The binder covers a face of an FxLYD domain-containing protein from Phenylobacterium sp. that is built from β-strands and their adjoining loops. Exposed tryptophans and aliphatic side chains lie there among polar and charged ones.

Target sequence: MIELIFAAALANSIAAPPGIWARARWGAMRPNIELEIENRSTVKAWLVDVTCKAYDARGAVVAVSTSNVAELEPGERTKTWAVADGRATAVRFACNVDVNDWRRPD

The starting design is an 80-residue minibinder that meets this face with two helices: DDDDDDDDEKIDERLSSFAVRFIDMAEQMLPYLNTPEQREALRKRIEKTKNFYVKYLKKNKEEIEKKFNELEKKLEEVEQ

A model of the two together, with the target as the first chain:
Amino acid sequence: MIELIFAAALANSIAAPPGIWARARWGAMRPNIELEIENRSTVKAWLVDVTCKAYDARGAVVAVSTSNVAELEPGERTKTWAVADGRATAVRFACNVDVNDWRRPD
Amino acid sequence: DDDDDDDDEKIDERLSSFAVRFIDMAEQMLPYLNTPEQREALRKRIEKTKNFYVKYLKKNKEEIEKKFNELEKKLEEVEQ
Repeated sequence: MIELIFAAALANSIAAPPGIWARARWGAMRPNIELEIENRSTVKAWLVDVTCKAYDARGAVVAVSTSNVAELEPGERTKTWAVADGRATAVRFACNVDVNDWRRPD
Repeated sequence: DDDDDDDDEKIDERLSSFAVRFIDMAEQMLPYLNTPEQREALRKRIEKTKNFYVKYLKKNKEEIEKKFNELEKKLEEVEQ
């Protein structure tokens, strides 16, 4: 547990539920996080939330940023971003993707 | 089955809440947009998001569209 946490603390991360593929990295300017999200399921995803926490060098949360994607069709991939800045310089982030409304086609 | 409109009205209220949250978050992003490319990318995302909510909202469509238009004006002001 602790070793996995510290190893992940050196790397940025993004977690997503089954059916969603996601990738995240620092953007060209430091407070921006570039996000790429794809709906790999067979069902529409509505109200897709992305929550990112930014951490300073000591591991303290210095910013929380959210983004959302209103709709992802099956197979659709989109790019978006979040701003993760605070009073202290953020050095890494961790994001989570949630789908709030899986819509069946019928 | 055909009268699931009551559930759609509950969905309409939820959609309105999410639309307002998107607008608030986009406004918080404005001071951090440092390039014309970033501003244009946000503009396109605002437009796509507005079109989604305008398409699916029933009761609050006009109010939400107005809020999106106000957000677009604020983005144009940042370009100054």

Every structure and binding outcome here comes from prediction, and none from measurement. Each round alters the template, the best design so far. Substitutions always belong to the binder, and the residues they contact belong to the target.

## Round 1

Problem: Binder Phe18 rests on target Leu47, Asp49 and Asn100, Arg21 grazes Asp49, and Met25 lies against Ser67. What follows from p.Phe18Pro/p.Arg21Gln/p.Met25Leu?

Solution: The modelled interface deteriorates, and the starting design stays. No reliable pose emerges. Proline lacks a backbone NH and may disrupt the first helix, though its effect is not isolated.

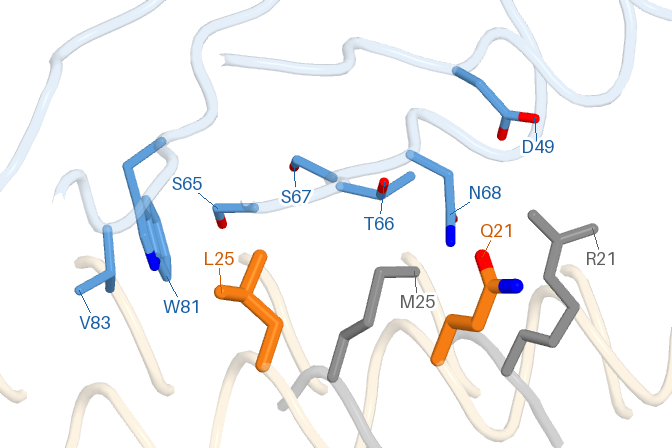
p.Met25Leu and p.Arg21Gln near target Asp49, Ser67 and Asn68, with old side chains gray, new ones orange and target residues blue. In every panel, a dashed line is a polar contact in that particular model; a bond that most other predictions lack is treated as absent in the text.

## Round 2

Problem: Binder Leu15 contacts target Leu47 and the loop residue Leu33 contacts Trp81, while Ile11 has no stable partner. How does p.Ile11Met/p.Leu15Val/p.Leu33Met fare?

Solution: It underperforms in silico and is dropped. Met11 brushes Asp101 and Arg103, Val15 hardly reaches Leu47, and Met33 leaves Trp81. Reduced hydrophobic packing may outweigh a new hydrogen bond from binder Tyr53 to Asn68.

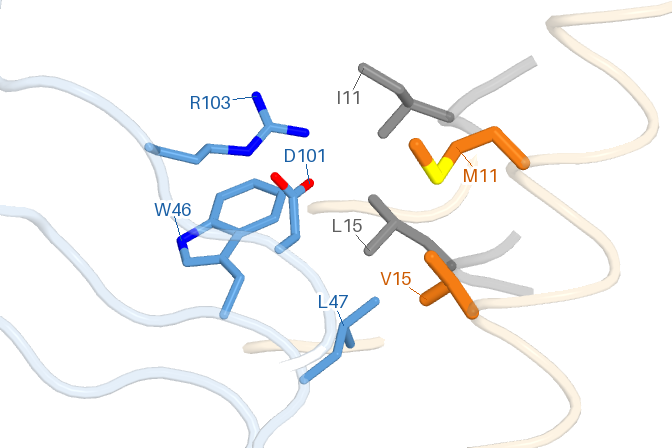
p.Leu15Val and p.Ile11Met with target Leu47, Asp101 and Arg103.

## Round 3

Problem: Binder Phe18 covers target Leu47, Asp49 and Asn100, and Arg45, in the second helix, packs and hydrogen-bonds with Thr80. What does p.Phe18Met/p.Arg45Lys do?

Solution: The pair is predicted to weaken binding and is discarded. The binder's placement becomes uncertain, so contacts cannot explain the loss, although an aromatic ring and a guanidinium group are both gone.

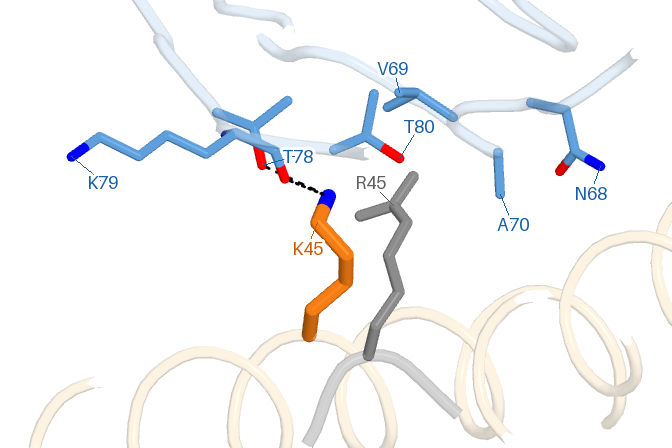
p.Arg45Lys near target Thr78, Lys79 and Thr80.

## Round 4

Problem: Binder Ala41 touches target Trp81, Phe52 lies on Trp46, Ala70 and Glu71, and Tyr56 meets Trp46. What about p.Ala41Gly/p.Phe52Asp/p.Tyr56Glu?

Solution: A large predicted loss, without a trustworthy pose, leaves the template unchanged. Carboxylates plausibly cover Trp46 poorly and repel Glu71, while glycine may loosen the helix.

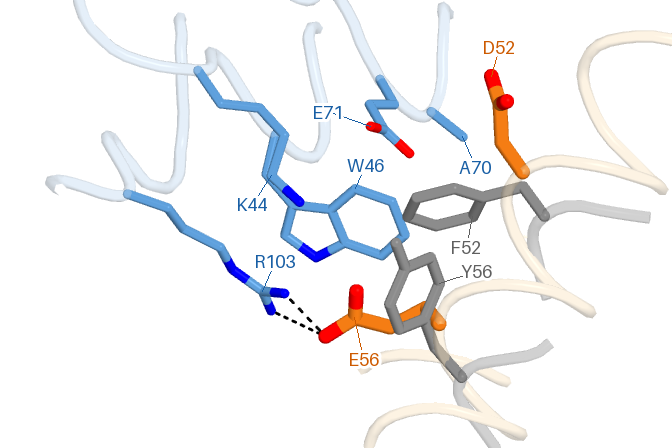
p.Phe52Asp and p.Tyr56Glu beside target Trp46, Ala70 and Glu71.

## Round 5

Problem: Binder Arg14 leans on target Leu47, and Lys48 forms a salt bridge with Glu76. How does the interface respond to p.Arg14Glu/p.Lys48Gln?

Solution: It deteriorates sharply in the model, and the pair is rejected. No dependable pose remains. Glutamine cannot form the salt bridge, and Glu14 adds negative charge facing an acidic region; either could contribute.

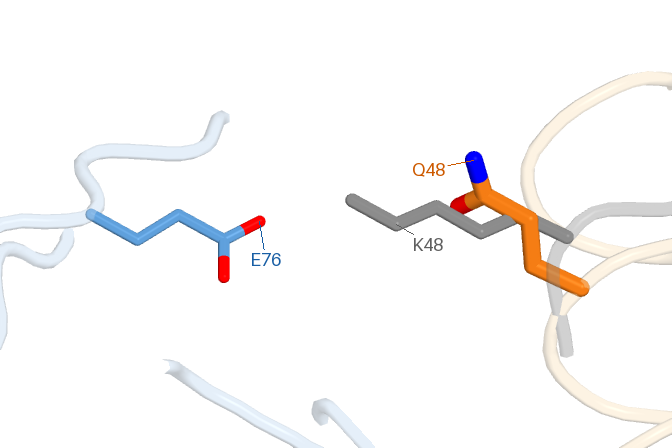
p.Lys48Gln with target Glu76.

## Round 6

Problem: Binder Arg14 and Phe18 share target Leu47, Phe18 also meets Asp49 and Asn100, and Leu42 touches Trp81. What comes of p.Arg14Leu/p.Phe18Lys/p.Leu42Met?

Solution: This design outperforms in silico and becomes the template. Lys18 keeps Leu47, forms a salt bridge with Asp49 and makes a backbone hydrogen bond with Asn68. Leu14 has no lasting contact, Met42 retains Trp81, Met25 gains Trp81, and Tyr53 bonds to Asn68. Lysine probably suits this spot because its hydrocarbon stem covers leucine while its tip pairs with aspartate, but the substitutions share the credit.

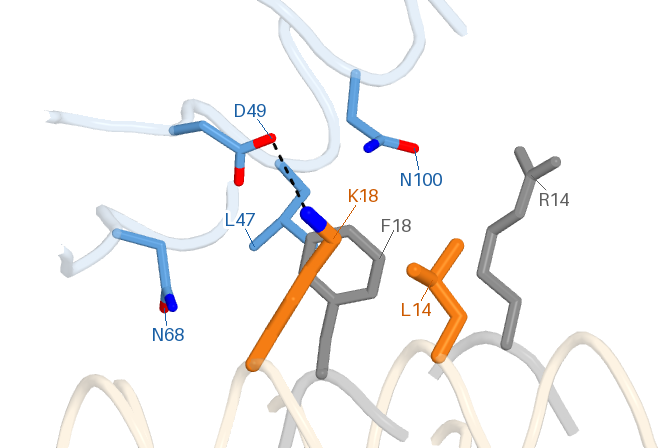
p.Phe18Lys and p.Arg14Leu with target Leu47, Asp49 and Asn68.

## Round 7

Problem: Binder Leu15 and Tyr56 now lie against target Trp46, Tyr56 hydrogen-bonds to Trp46 and Glu71, and Tyr32 covers target Met29 and Pro31. Where does p.Leu15Trp/p.Tyr32Phe/p.Tyr56Thr lead?

Solution: Predicted binding weakens greatly, so the template stands. With no credible pose, one can only suspect that Trp15 crowds the site or that Thr56 falls short of Trp46.

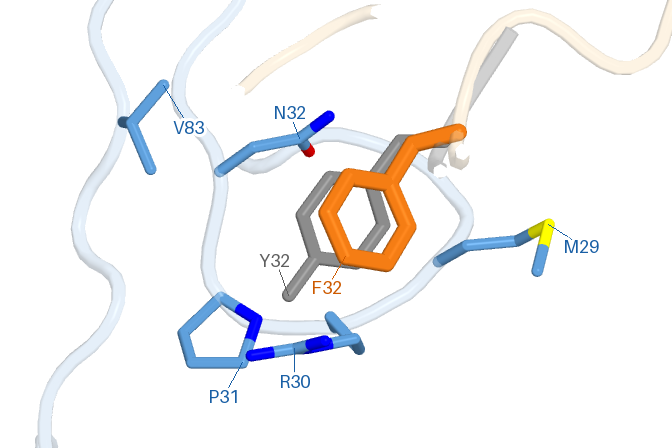
p.Tyr32Phe near target Met29, Arg30 and Pro31.

## Round 8

Problem: Binder Arg21 contacts target Thr66, Gln28 contacts Val83, and Phe52 spans Trp46, Leu47, Ala70 and Glu71. What is the effect of p.Arg21Glu/p.Gln28Leu/p.Phe52Arg?

Solution: The variant underperforms badly in silico and is set aside. Its docking is unresolved. Arginine may be a poor replacement for a ring on this largely nonpolar patch, and Glu21 could repel Asp49.

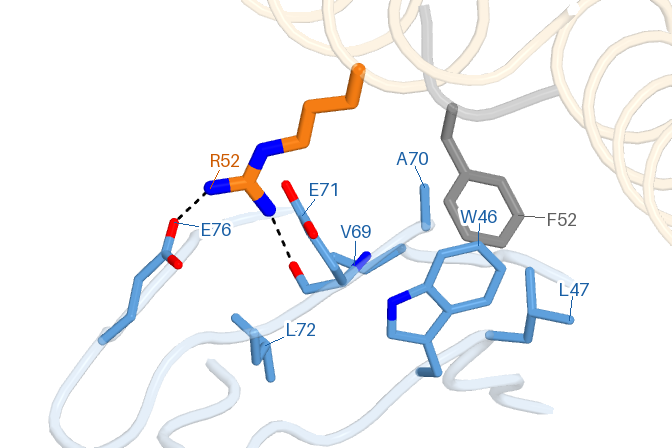
p.Phe52Arg among target Trp46, Leu47, Ala70 and Glu71.

## Round 9

Problem: Binder Ile11 has no regular partner, Arg21 touches target Thr66, and Tyr56 covers Trp46 and bonds to it and Glu71. How does p.Ile11Met/p.Arg21Gln/p.Tyr56His compare?

Solution: The modelled interface improves, and all three are carried forward. Gln21 lies along Thr66 and Ser67 and hydrogen-bonds to Asn68, suggesting that an amide suits this polar strand. His56 keeps Trp46 without the hydrogen bonds, and Met11 skims Asp101 and Arg103. Binder Leu14 and Leu15 settle on Leu47, and Tyr53 on Ala70. Met11 and Gln21 both appeared in losing sets earlier, so a set's result need not describe each member.

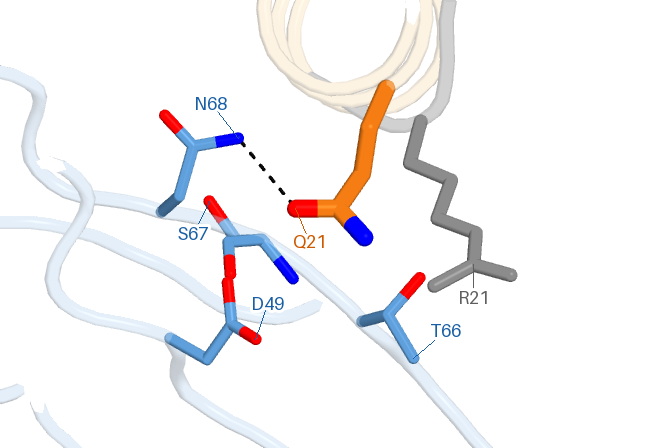
p.Arg21Gln with target Thr66, Ser67 and Asn68.

## Round 10

Problem: Binder Met11 grazes target Asp101 and Arg103, Leu15 meets Leu47, and His56 meets Trp46. What happens with p.Met11Tyr/p.Leu15Val/p.His56Phe?

Solution: The predicted loss is large, and nothing is kept. Yet Tyr11 gains Leu47 and a hydrogen bond to Asp101, Val15 and Phe56 retain their partners, and binder Gln21 merely leaves Ser67. These contacts do not explain the drop.

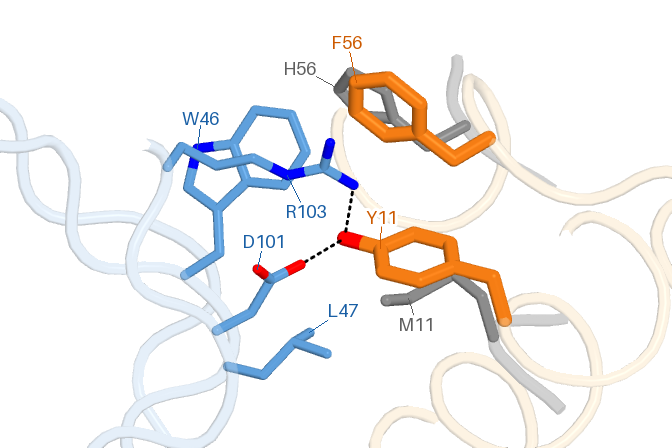
p.Met11Tyr and p.His56Phe near target Trp46, Leu47 and Asp101.

## Round 11

Problem: Binder Met29 sits on target Asn32, Trp81 and Val83, Leu33 now lacks a steady partner, and Lys48 pairs with Glu76. What does p.Met29Leu/p.Leu33Tyr/p.Lys48Asn bring?

Solution: The modelled interface deteriorates markedly, and the template is retained. Tyr33 packs and hydrogen-bonds with Trp81, but Leu29 loses Asn32 and Asn48 loses Glu76. Despite new contacts elsewhere, binder Gln21 also releases Ser67 and Asn68, and Gln28 releases Val83. As in round 5, the missing salt bridge is a suspect.

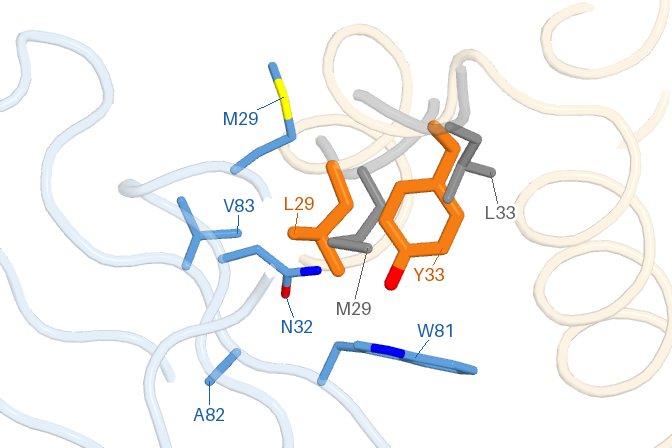
p.Met29Leu and p.Leu33Tyr near target Asn32, Trp81 and Val83.

## Round 12

Problem: Binder Asp6 and Asp24, in the first helix, have no consistent target contact. What does p.Asp6Glu/p.Asp24Lys do?

Solution: Predicted binding is essentially unchanged, and the template stays. Neither new side chain engages the target, which probably explains the tolerance. Binder Gln21 slips off Ser67, so that contact alone seems to matter little.

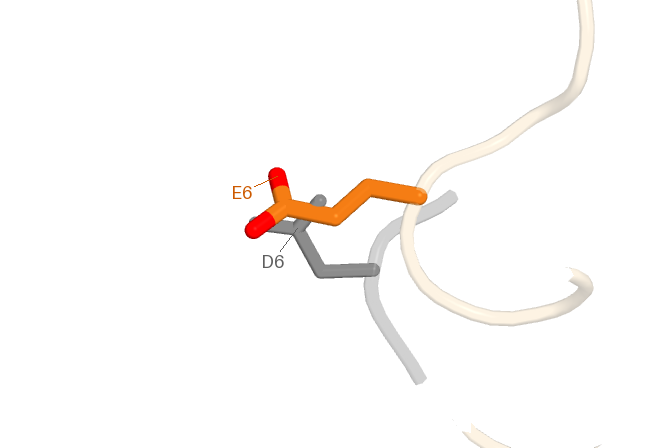
p.Asp6Glu, with no target residue close enough to draw.

## Round 13

Problem: Binder Arg45 packs against target Thr78 and Trp81 and bonds to Thr78 and the Lys79 backbone. Tyr53 covers Leu47 and Ala70 and bonds to Asn68, while Leu33 has no firm partner. How does p.Leu33Gly/p.Arg45Trp/p.Tyr53Leu fare?

Solution: It is predicted to weaken binding severely and is abandoned. Trp45 trades the old contacts for a bond to the Asn68 backbone, and neither Leu53 nor Gly33 holds the target. Binder Phe22 and Asn34 gain packing, but Lys18 loses its Asn68 bond and Gln21 its packing. The central polar network appears disturbed.

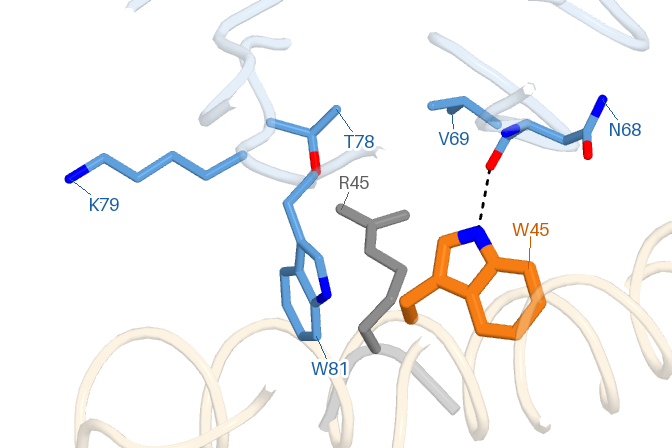
p.Arg45Trp near target Asn68, Thr78, Lys79 and Trp81.

## Round 14

Problem: Binder Tyr32 covers target Met29 and Pro31, Asn34 brushes that same methionine, and His56 rests on Trp46. What follows from p.Tyr32Glu/p.Asn34Tyr/p.His56Val?

Solution: The result is a predicted loss, and the set is dropped. Glu32 forms a salt bridge with Arg30 and Tyr34 lies on target Met29, but Val56 loses Trp46, Leu14 loses Leu47, and Arg45 packs no longer on Thr78. The new charge pair apparently cannot repay the lost packing.

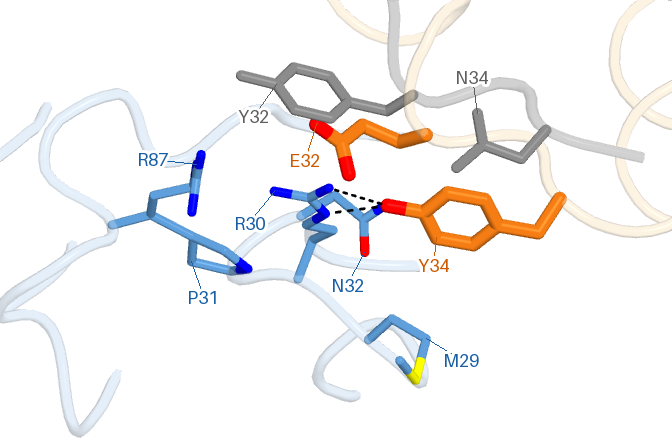
p.Tyr32Glu and p.Asn34Tyr with target Met29, Arg30 and Pro31.

## Round 15

Problem: Binder Leu15 contacts target Leu47, and His56 contacts Trp46. What about p.Leu15Ile/p.His56Tyr?

Solution: The pair underperforms heavily in silico and is not adopted. Tyr56 keeps Trp46, Ile15 shifts there from Leu47, and binder Gln21 and Arg45 lose packing on Thr66 and Trp81 respectively. Earlier templates carried Tyr56, so suspicion leans toward isoleucine, which like valine is β-branched and less suited to a helix.

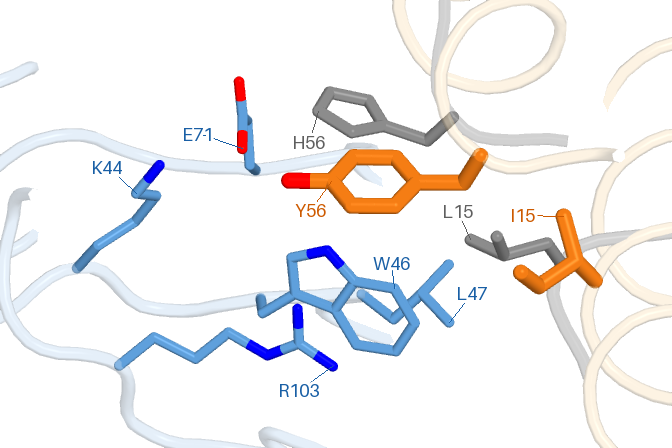
p.His56Tyr and p.Leu15Ile near target Trp46, Leu47 and Glu71.

## Round 16

Problem: Binder Phe22 just reaches target Asn68, while Phe52 lies across Trp46, Ala70 and Glu71. What comes of p.Phe22Glu/p.Phe52Ala?

Solution: A steep predicted loss keeps the template in place. Glu22 meets Ser67 and Asn68 and bonds to the latter's backbone, but Ala52 only skims Ala70. Neighbouring contacts shift, with binder Gln21 and Gln28 losing their packing. Removing the Phe52 ring is a likely cause, consistent with rounds 4 and 8.

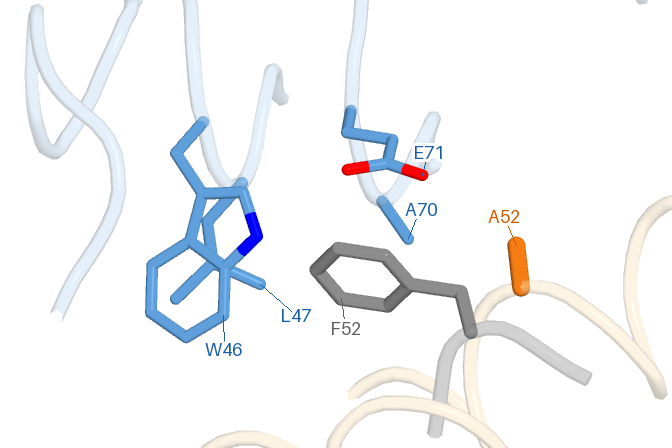
p.Phe52Ala with target Trp46, Ala70 and Glu71.

## Round 17

Problem: In the second helix, binder Gln38 has no stable partner, and Arg45 engages target Thr78, Trp81 and the Lys79 backbone. How does p.Gln38Asn/p.Arg45Gln compare?

Solution: It is predicted to strengthen binding and becomes the template. Asn38 hydrogen-bonds to Lys79, Gln45 keeps the Thr78 bond and Trp81 packing, and binder Asn34 settles on target Met29. Neutral amides may suit this strand, supplying hydrogen bonds without positive charge near Lys79, though neither is tested alone.

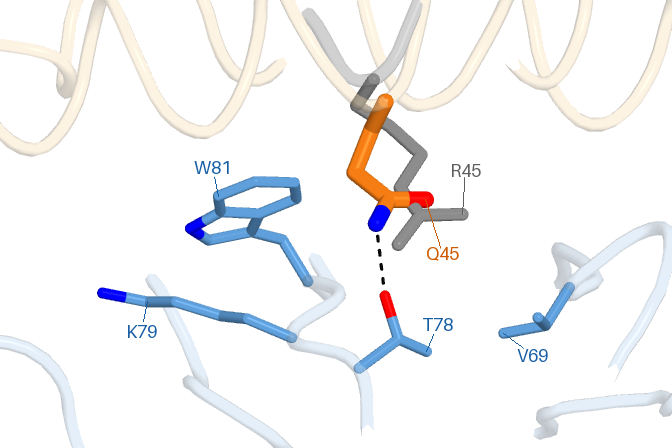
p.Arg45Gln with target Thr78, Lys79 and Trp81.

## Round 18

Problem: Binder Met29 contacts target Asn32, Trp81 and Val83, and binder Asn34 contacts the target's own Met29. What does p.Met29Tyr/p.Asn34Lys do?

Solution: The modelled interface holds about level, and the template is kept. Tyr29 preserves the methionine's partners, Lys34 finds none, and binder Tyr32 leaves Pro31. Position 29 seems to have room for a ring.

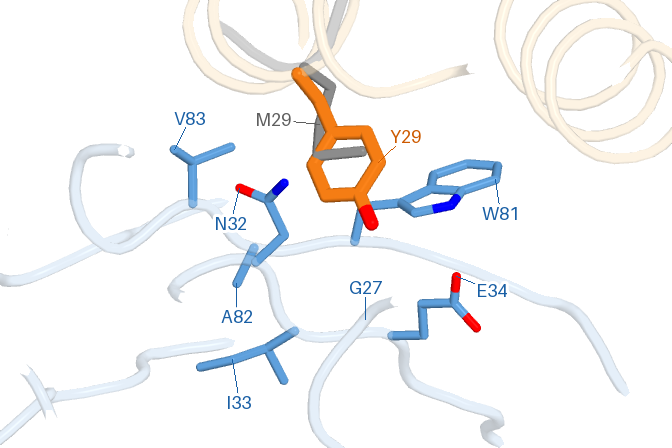
p.Met29Tyr near target Asn32, Trp81 and Val83.

## What the target wants

The best design comes from round 17 and combines the substitutions of rounds 6, 9 and 17. It far outperforms the start in silico, with a confidently predicted interface.

Final sequence: DDDDDDDDEKMDELLSSKAVQFIDMAEQMLPYLNTPENREAMRKQIEKTKNFYVKHLKKNKEEIEKKFNELEKKLEEVEQ

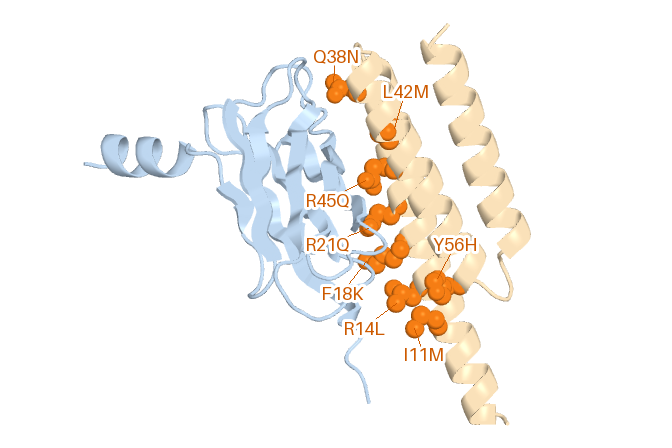
The final complex, with the target pale blue, the binder pale orange and side chains that differ from the start as orange spheres.

The predictions favor covering two hydrophobic patches. Around target Trp46, Leu47 and Ala70, they favor binder leucines at 14 and 15 and rings at 52, 53 and 56, namely phenylalanine, tyrosine and histidine. Around target Trp81 and Val83, they favor binder methionines at 25 and 42 and methionine or tyrosine at 29, with Tyr32 covering the target's nearby Met29 and Pro31.

The polar surface is best matched in the models by lysines and amides. Binder Lys18 and Lys48 pair with target Asp49 and Glu76, while Gln21, Asn38 and Gln45 hydrogen-bond to target Asn68, Lys79 and Thr78 respectively. Binder Lys18 and Tyr53 also engage Asn68.

The predictions disfavor designs with proline in the first helix, β-branched or very bulky residues at 15, no lysine at 48, or no ring at 52, 53 or 56. New hydrogen bonds or salt bridges do not rescue the variants that surrender these features. Because every round changes several residues, these preferences are inferences from combinations.